# Fitting a nanobody to a YXWGXW repeat protein

An exposed stretch of β-structure poses a mixed chemical problem. Its backbone offers hydrogen bonds only to a partner that comes close, while its side chains demand room and suitable company. The site considered here, on a YXWGXW repeat-containing protein from Chitinophagaceae, combined strands bearing aromatic and charged residues with a loop rich in proline and valine.

Target sequence: MKQWINAAWMACLLCLFMSFADAQRIRVKVRPVRPTVVVKQTPSPGVGHVWIDEDWEPRGQAYGWKGGYWATPPRKGAIYVKGHWAKTRYGWEWVPGHWR

Starting nanobody (VHH): QVQLVESGGGSVQAGGSLRLSCAASGRTASELARAWFRQAPGKERENVAVISSNGQVTYYAESVKGRFTISRDNAKNTVYLQMNSLKPEDTAVYYCAADKFIGPGFTSPGYYQYWGQGTQVTVSS

The predicted pose of the binder on its target:
């Protein structure tokens, strides 16, 4: 009984860690500072493409900067809504941009 | 599961040029930023240059600005470091490193997930 309960509990914990490790929202006390880098904006690849100069993605318990690229519209006439930092009671989180 | 292999090191006189290559293998290699680091005898490993996965974002250490150029060819999964106007102070083992991101702390060796074995560059006066 004790051995069975411990094994089931450990399997549950492993599933929980694997289940939400990649999808967990990340909140930070202070918004990260953009790295001091040189960004070369190339000419637009075509009509409707949007230059993204700020974008962030979770990296462990923080954010990695991933700006400096052209976003391709998913369809003719699509409008890009820029990403932004949102303040929550637990800290800041990055809301990615999207097309509408 | 990314492997990095540096090449192009060697000996050159001061004022000369070398081009280092960092060939990458593995399924996600084209999605990674690449960095060059160097370590001279008796010194800590230091960042030299960084390039984003799409090649549009770069960084250079102050000591190499205007002399070194980082570039990449994603069709070959290879990053280059063109080193011009070489000085004896550039003598070091040069390492290629990679990570998905360029973020806070990116000039530190501890930032990077993947490393090559290094290539020796020797600049004689």
């Amino acid at each position: 009984m004790k051995q069975w309960i411990n094994a089931a509990w450990m399997a549950c914990l492993l599933c929980l860690f694997m289940s939400f490790a990649d999808a967990q929202r990340i909140r930070v006390k202070v918004r990260p500072v953009r790295p001091t880098v040189v960004v070369k904006q190339t000419p637009s690849p075509g009509v409707g493409h949007v230059w993204i100069d700020e974008d962030w993605e979770p990296r462990g318990q923080a954010y990695g900067w991933k700006g400096g690229y052209w976003a391709t519209p998913p369809r003719k006439g699509a409008i890009y809504v820029k990403g932004h930092w949102a303040k929550t009671r637990y800290g800041w989180e990055w809301v990615p941009g999207h097309w509408r | 599961q990314v492997q990095l292999v540096e090449s192009g090191g060697g000996s050159v006189q001061a004022g000369g040029s070398l081009r280092l290559s960092c060939a990458a293998s593995g399924r996600t290699a084209s999605e990674l930023a690449r960095a060059w680091f160097r370590q001279a005898p008796g010194k800590e490993r230091e960042n030299v240059a960084v390039i984003s996965s799409n090649g549009q974002v770069t960084y250079y250490a102050e000591s190499v600005k205007g002399r070194f150029t980082i570039s990449r060819d994603n069709a070959k999964n290879t990053v280059y470091l063109q080193m011009n106007s070489l000085k004896p102070e550039d003598t070091a083992v040069y390492y290629c490193a990679a990570d998905k991101f360029i973020g806070p702390g990116f000039t530190s060796p501890g930032y990077y997930q993947y490393w090559g074995q290094g290539t020796q560059v020797t600049v004689s006066s």

All structures and binding outcomes below were computed, and none was measured. Residues are numbered sequentially along each chain, without an antibody numbering scheme. The nanobody met the target through two loops, CDR2 and CDR3, and each trial altered the best design so far, called the incumbent.

## Trial 1: Thr58Arg/Tyr59Trp

In CDR2, Thr58 formed a backbone-to-backbone hydrogen bond with target Val38, while Tyr59 only grazed target Thr36 and Val37. The modelled interface after Thr58Arg/Tyr59Trp was plausibly less stable, so the starting design stayed. The variant could not be placed reliably on the target, and this trial alone could not assign the loss to either change.

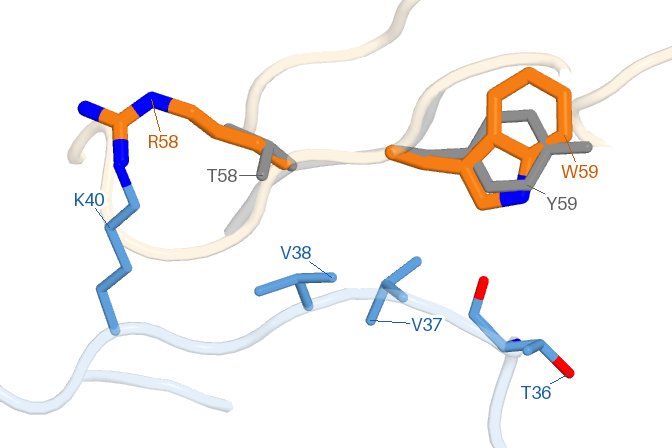
Thr58Arg/Tyr59Trp laid onto the earlier pose near target Thr36, Val37, Val38 and Lys40, with old side chains gray, new ones orange and target residues blue. These views use one predicted model apiece and draw its polar contacts as dashes; a bond that most other predictions lack is treated as absent in the text.

## Trial 2: Val57Ala

Val57 of CDR2 rested against target Val37, Val39 and Trp65. The predicted consequence of Val57Ala was greatly strengthened binding, and the variant became the incumbent. Alanine still touched target Val37 and Trp65, and binder Ile102 now reached Val37 too. The smaller side chain probably let the nanobody settle more comfortably against this hydrophobic patch.

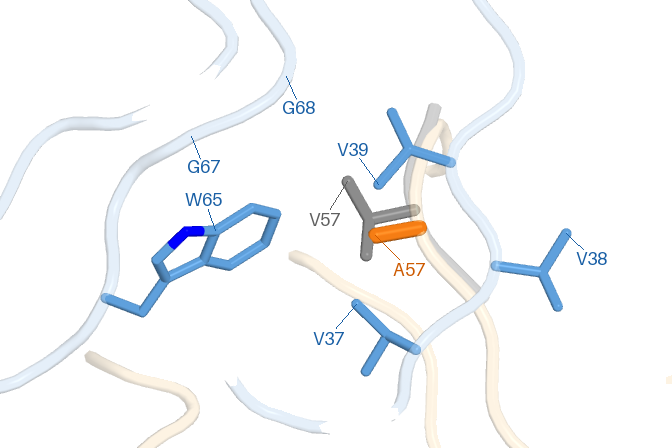
Val57Ala among target Val37, Val39 and Trp65.

## Trial 3: Tyr111Asn

Tyr111 of CDR3 lay against target Arg59 and hydrogen-bonded to it through its backbone. Once Tyr111Asn was introduced, the computed interaction weakened sharply, and the change was dropped. Asparagine scarcely reached the arginine, and target Val37 lost its contact with binder Ile102 while gaining one with binder Tyr59. A short amide apparently could not replace the broad surface of a ring.

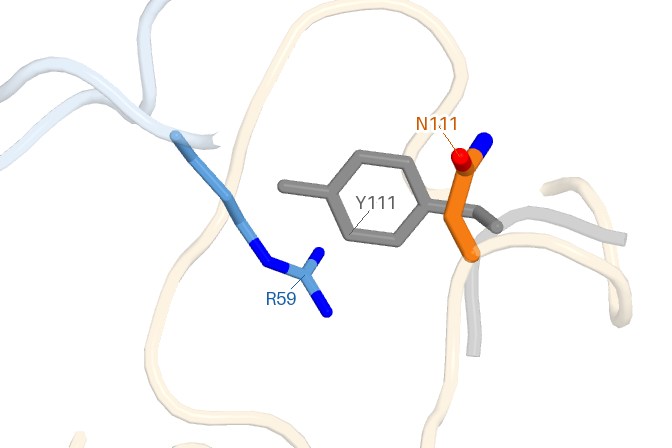
Tyr111Asn beside target Arg59.

## Trial 4: Gly103Pro

Gly103 of CDR3 had no lasting contact with the target. After Gly103Pro, the interface was predicted to be far less stable, and glycine was retained. No dependable pose emerged. Proline restricts the backbone and removes its amide hydrogen, so it may have prevented a loop shape that glycine allowed.

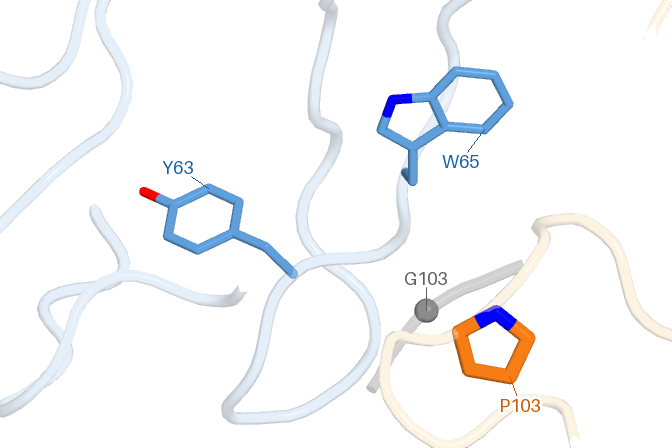
Gly103Pro near target Tyr63 and Trp65.

## Trial 5: Asp99Ile

Asp99 of CDR3 formed a salt bridge with target Arg59. The modelled consequence of Asp99Ile was much weaker binding, and the incumbent stood. The variant's position was uncertain, but isoleucine cannot pair with a positive charge, making the loss of the bridge a likely cause.

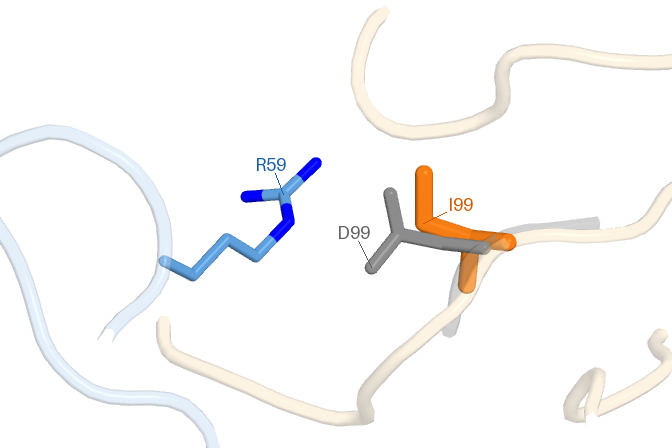
Asp99Ile beside target Arg59.

## Trial 6: Phe101Asn/Gln113Trp

In CDR3, Phe101 lay across target Glu57, Arg59, Gly64 and Lys66, whereas Gln113 made no persistent contact. With Phe101Asn/Gln113Trp in place, the predicted interaction weakened greatly, and both changes were discarded. There was no trustworthy pose to interpret, and either substitution, or the combination, could have been responsible.

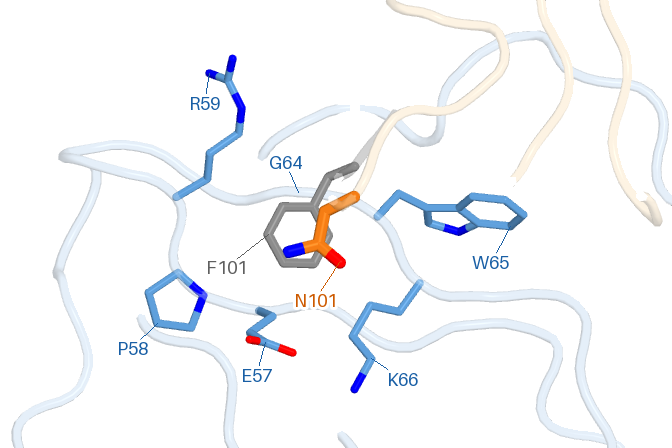
Phe101Asn laid onto the earlier pose near target Glu57, Arg59, Gly64 and Lys66.

## Trial 7: Asp99Glu

Asp99Glu lengthened the binder's salt-bridge partner for target Arg59 by one methylene group while keeping its charge. The computed interface was far less stable, so aspartate remained. No bound arrangement could be assigned with confidence. Together with the isoleucine result, this suggested that the position needed both a carboxylate and the short reach of aspartate.

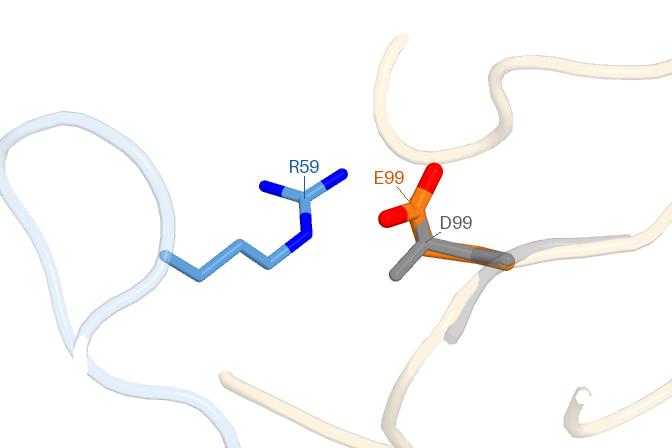
Asp99Glu laid onto the earlier pose beside target Arg59.

## Trial 8: Phe101Gly/Gly110Ser

Phe101Gly/Gly110Ser removed the CDR3 ring that covered target Glu57, Arg59, Gly64 and Lys66, and added a small side chain at a CDR3 position without regular contacts. The predicted consequence was strengthened binding, and both changes were carried forward.

The backbone of Gly101 hydrogen-bonded to target Glu57, while Ser110 found no steady partner. Binder Asp99 now packed against target Arg59, and binder Lys100 against both Glu57 and Arg59, although binder Phe106 lost touch with target Val37. Removing the ring may have let the loop approach the charged pair, but this trial did not separate the two changes.

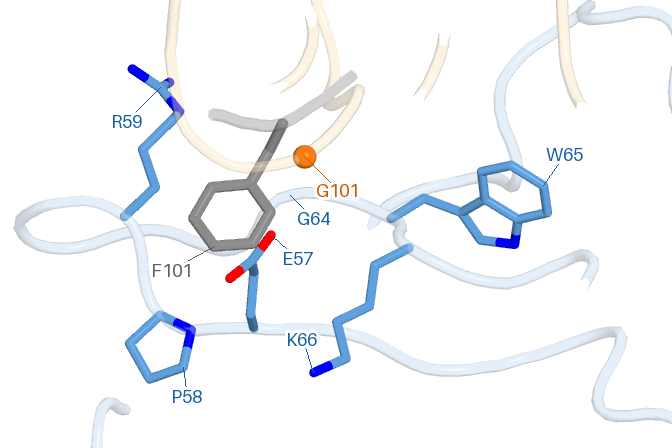
Phe101Gly near target Glu57, Arg59, Gly64 and Lys66.

## Trial 9: Phe106Leu

Phe106 of CDR3 leaned on target Pro35. Once Phe106Leu was introduced, the modelled interaction weakened severely, and phenylalanine was kept. The variant gave no reliable pose. Aromatic faces pair well with proline rings, and leucine, though hydrophobic, probably could not reproduce that fit.

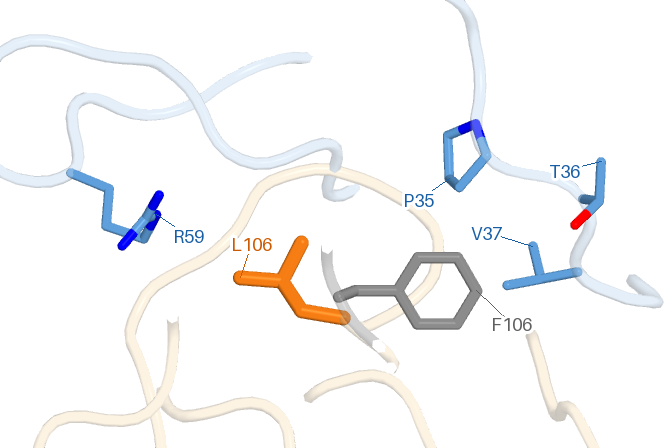
Phe106Leu laid onto the earlier pose near target Pro35, Thr36, Val37 and Arg59.

## Trial 10: Tyr111Gln

Binder Tyr111 now held target Arg59 through packing and through backbone and side-chain hydrogen bonds. The interface after Tyr111Gln was predicted to be much less stable, and the incumbent stayed.

Glutamine preserved both kinds of hydrogen bond but lost the packing. Binder Lys100 gained a backbone bond to target Arg59 and binder Phe106 regained target Val37, while binder Pro104 left target Pro32. Hydrogen bonds apparently did not compensate for a ring lying against arginine, possibly in a cation–π interaction.

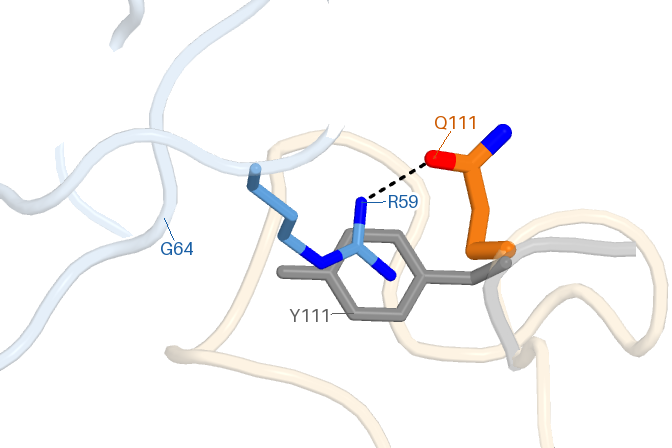
Tyr111Gln beside target Arg59 and Gly64.

## Trial 11: Thr58Asp

Thr58 of CDR2 paired its backbone with that of target Val38. The computed consequence of Thr58Asp was greatly weakened binding, and the change was rejected. The pose was left unresolved. Threonine's β-branched side chain favors an extended backbone, so a charged residue with little taste for that conformation may have disturbed the pairing.

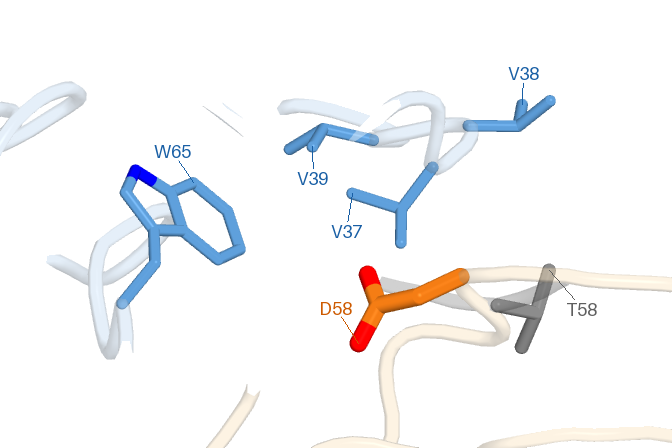
Thr58Asp laid onto the earlier pose near target Val37, Val38, Val39 and Trp65.

## Trial 12: Ile102Trp

Ile102 of CDR3 nestled against target Pro35 and Val37 and shared a backbone-to-backbone hydrogen bond with target Trp65. Once Ile102Trp was made, the predicted interaction became far weaker, so isoleucine stayed. The new contacts could not be established, but the bulky indole plausibly crowded the patch and pushed the backbones apart.

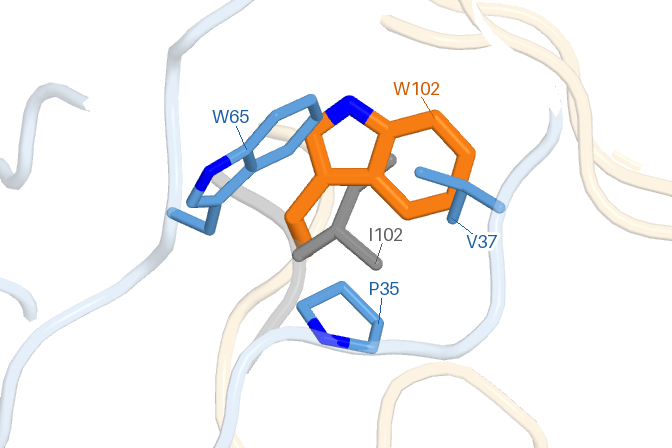
Ile102Trp among target Pro35, Val37 and Trp65.

## Trial 13: Lys100His

Lys100 of CDR3 lay along target Glu57 and Arg59. The modelled interface after Lys100His was plausibly more stable, and this variant became the incumbent. Histidine kept both contacts and added a hydrogen bond to target Glu57. That bond may have supplied the advantage, at least in this version of the binder.

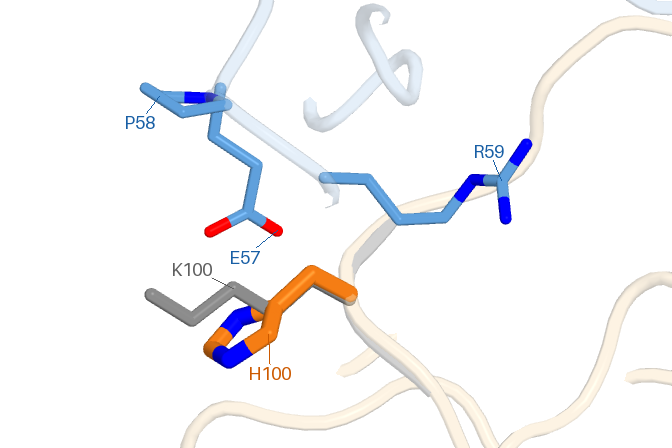
Lys100His beside target Glu57, Pro58 and Arg59.

## Trial 14: Tyr111Gln

Tyr111Gln recurred with His100 now in the binder, where Tyr111 still packed against target Arg59 and hydrogen-bonded to it. The predicted consequence was much weaker binding, and tyrosine was retained.

Glutamine again kept the hydrogen bonds without the packing, and binder Pro104 again lost target Pro32. Binder His100 traded its packing against Arg59 for a backbone bond. New contacts from binder Gln56 to target Trp51 and from binder Ala57 to target Val39 did not rescue the design, reinforcing the inference that the ring mattered.

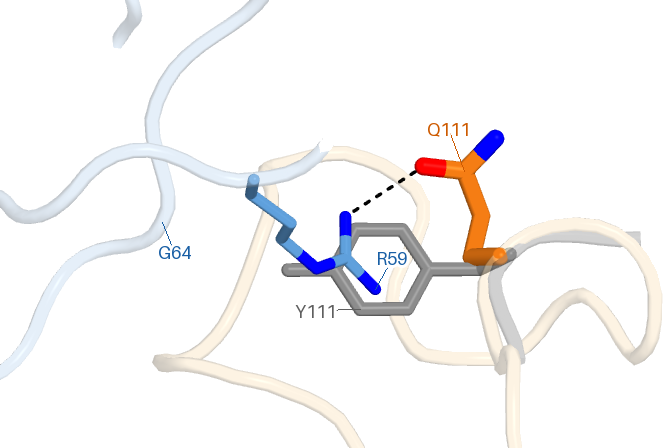
Tyr111Gln with target Arg59 and Gly64.

## Trial 15: Thr58Val

Thr58Val replaced a hydroxyl with a methyl on the binder residue whose backbone bonded to target Val38. Once it was introduced, the computed interaction persisted essentially unaltered, and the incumbent kept threonine. Valine made the same backbone bond. The hydroxyl therefore seemed dispensable, and an uncharged, β-branched side chain sufficient.

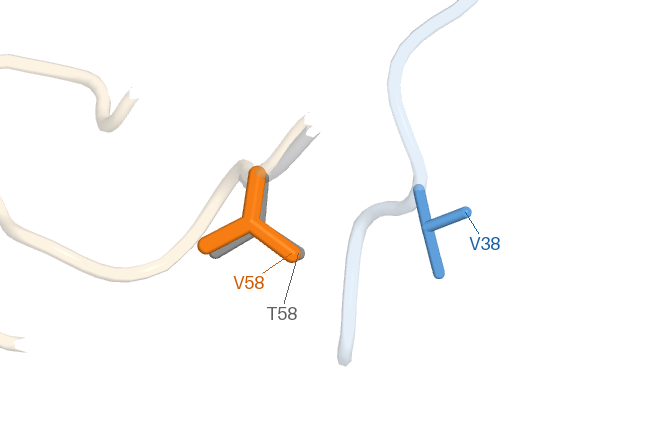
Thr58Val beside target Val38.

## Trial 16: Tyr59Trp

Tyr59 of CDR2 only brushed target Thr36 and Val37. The modelled interface after Tyr59Trp was plausibly as stable as before, and the change was not adopted. Tryptophan remained equally peripheral. This pointed to Thr58Arg as the likelier source of the loss in trial 1, although the surrounding design had since changed.

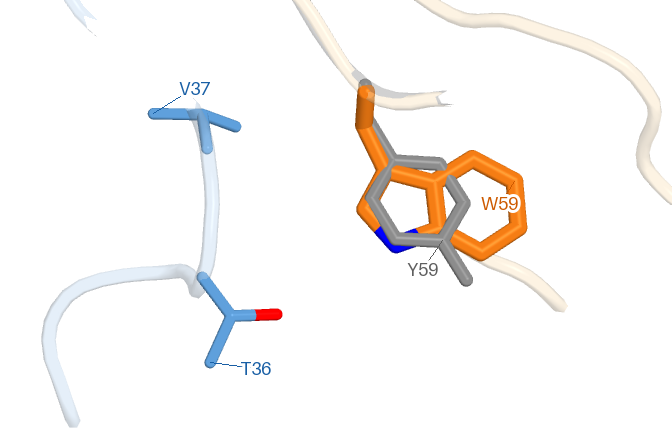
Tyr59Trp near target Thr36 and Val37.

## Trial 17: Asn54Ser

Asn54 of CDR2 hydrogen-bonded to the backbone of target Gly68. The predicted consequence of Asn54Ser was strengthened binding, giving a new incumbent. Serine kept that bond and also touched target Tyr69, while binder Gln56 gained a hydrogen bond to the backbone of target Lys40 and packing against target Trp51. A shorter polar side chain probably allowed CDR2 to sit closer.

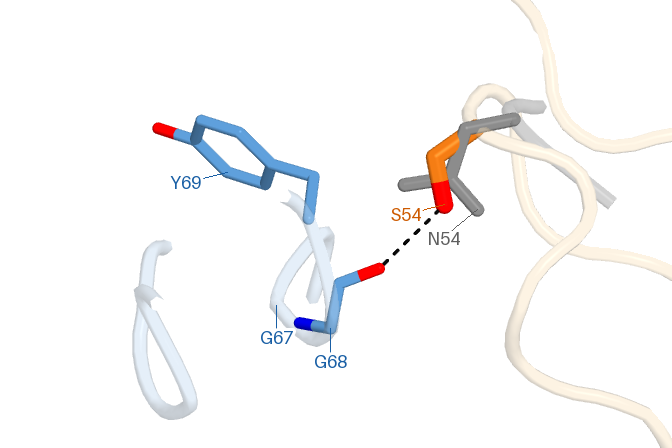
Asn54Ser beside target Gly67, Gly68 and Tyr69.

## Trial 18: His100Lys

Binder His100 touched target Glu57 and Arg59 and hydrogen-bonded to the former. Once His100Lys restored the original residue, the modelled interaction remained about the same, and histidine stayed. Lysine kept the packing without the hydrogen bond. Histidine's earlier advantage thus seemed to depend on context, for reasons the contacts did not reveal.

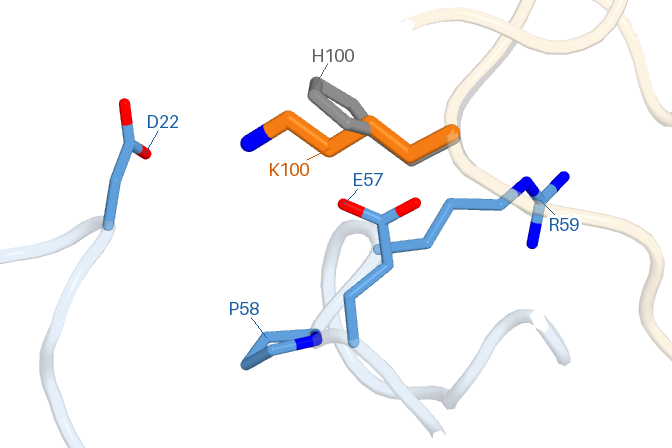
His100Lys near target Glu57, Pro58 and Arg59.

## Trial 19: Gly101Phe

Binder Gly101 bonded through its backbone to target Glu57, and Gly101Phe restored the ring while leaving binder Ser110 in place. The resulting interface was predicted to be far less stable, so glycine was kept.

The ring again covered target Glu57, Arg59, Gly64 and Lys66, but the backbone bond vanished and binder His100 lost its hold on Glu57. Binder Gln56 also lost its side-chain bond to target Lys40, though it gained packing against target Thr42, as binder Phe106 did against target Val37. This reversal isolated position 101 and supported glycine as the source of the gain in trial 8, probably because it left room for close polar contacts.

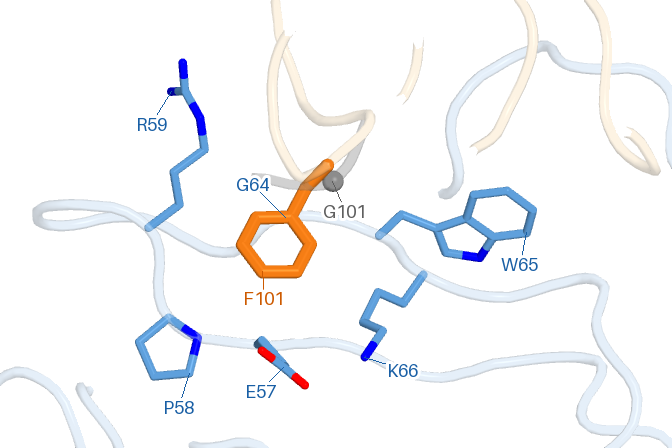
Gly101Phe near target Glu57, Arg59, Gly64 and Lys66.

## The best design

The incumbent from trial 17 was the best overall and was predicted to bind far better than the starting nanobody, with a confidently modelled interface. It carried Asn54Ser/Val57Ala/Lys100His/Phe101Gly/Gly110Ser, of which Gly110Ser was never examined alone.

Final sequence: QVQLVESGGGSVQAGGSLRLSCAASGRTASELARAWFRQAPGKERENVAVISSSGQATYYAESVKGRFTISRDNAKNTVYLQMNSLKPEDTAVYYCAADHGIGPGFTSPSYYQYWGQGTQVTVSS

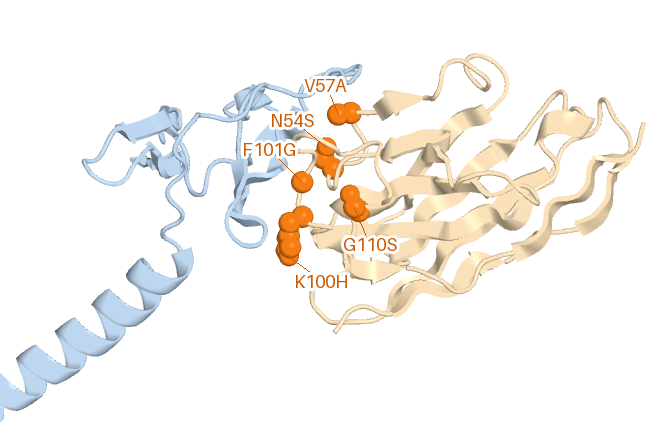
The whole final complex, with the target pale blue, the binder pale orange and side chains that differ from the start as orange spheres.

## What this target wants from a binder

Around target Glu57 and Arg59, the predictions favored a closely fitted CDR3: aspartate at 99 for the salt bridge, tyrosine at 111 against the arginine, and glycine at 101 with its backbone bonded to the glutamate. Histidine at binder position 100 matched or bettered lysine.

Over target Pro35, Val37 and Trp65, they favored hydrophobic binder residues of particular sizes: a small alanine at 57, isoleucine at 102 and an aromatic ring at 106, with binder Pro104 meeting target Pro32 nearby. Elsewhere in CDR2, they favored a short hydrogen-bonding serine at 54 and an uncharged, β-branched residue at 58, with the backbones of binder residues 56 and 58 paired to target Lys40 and Val38. Binder position 59 accepted either aromatic residue tried.

The predictions argued against extra bulk at binder positions 57, 101 and 102, proline at 103, charge at 58, lengthening or removing the acid at 99, and giving up the rings at 106 and 111.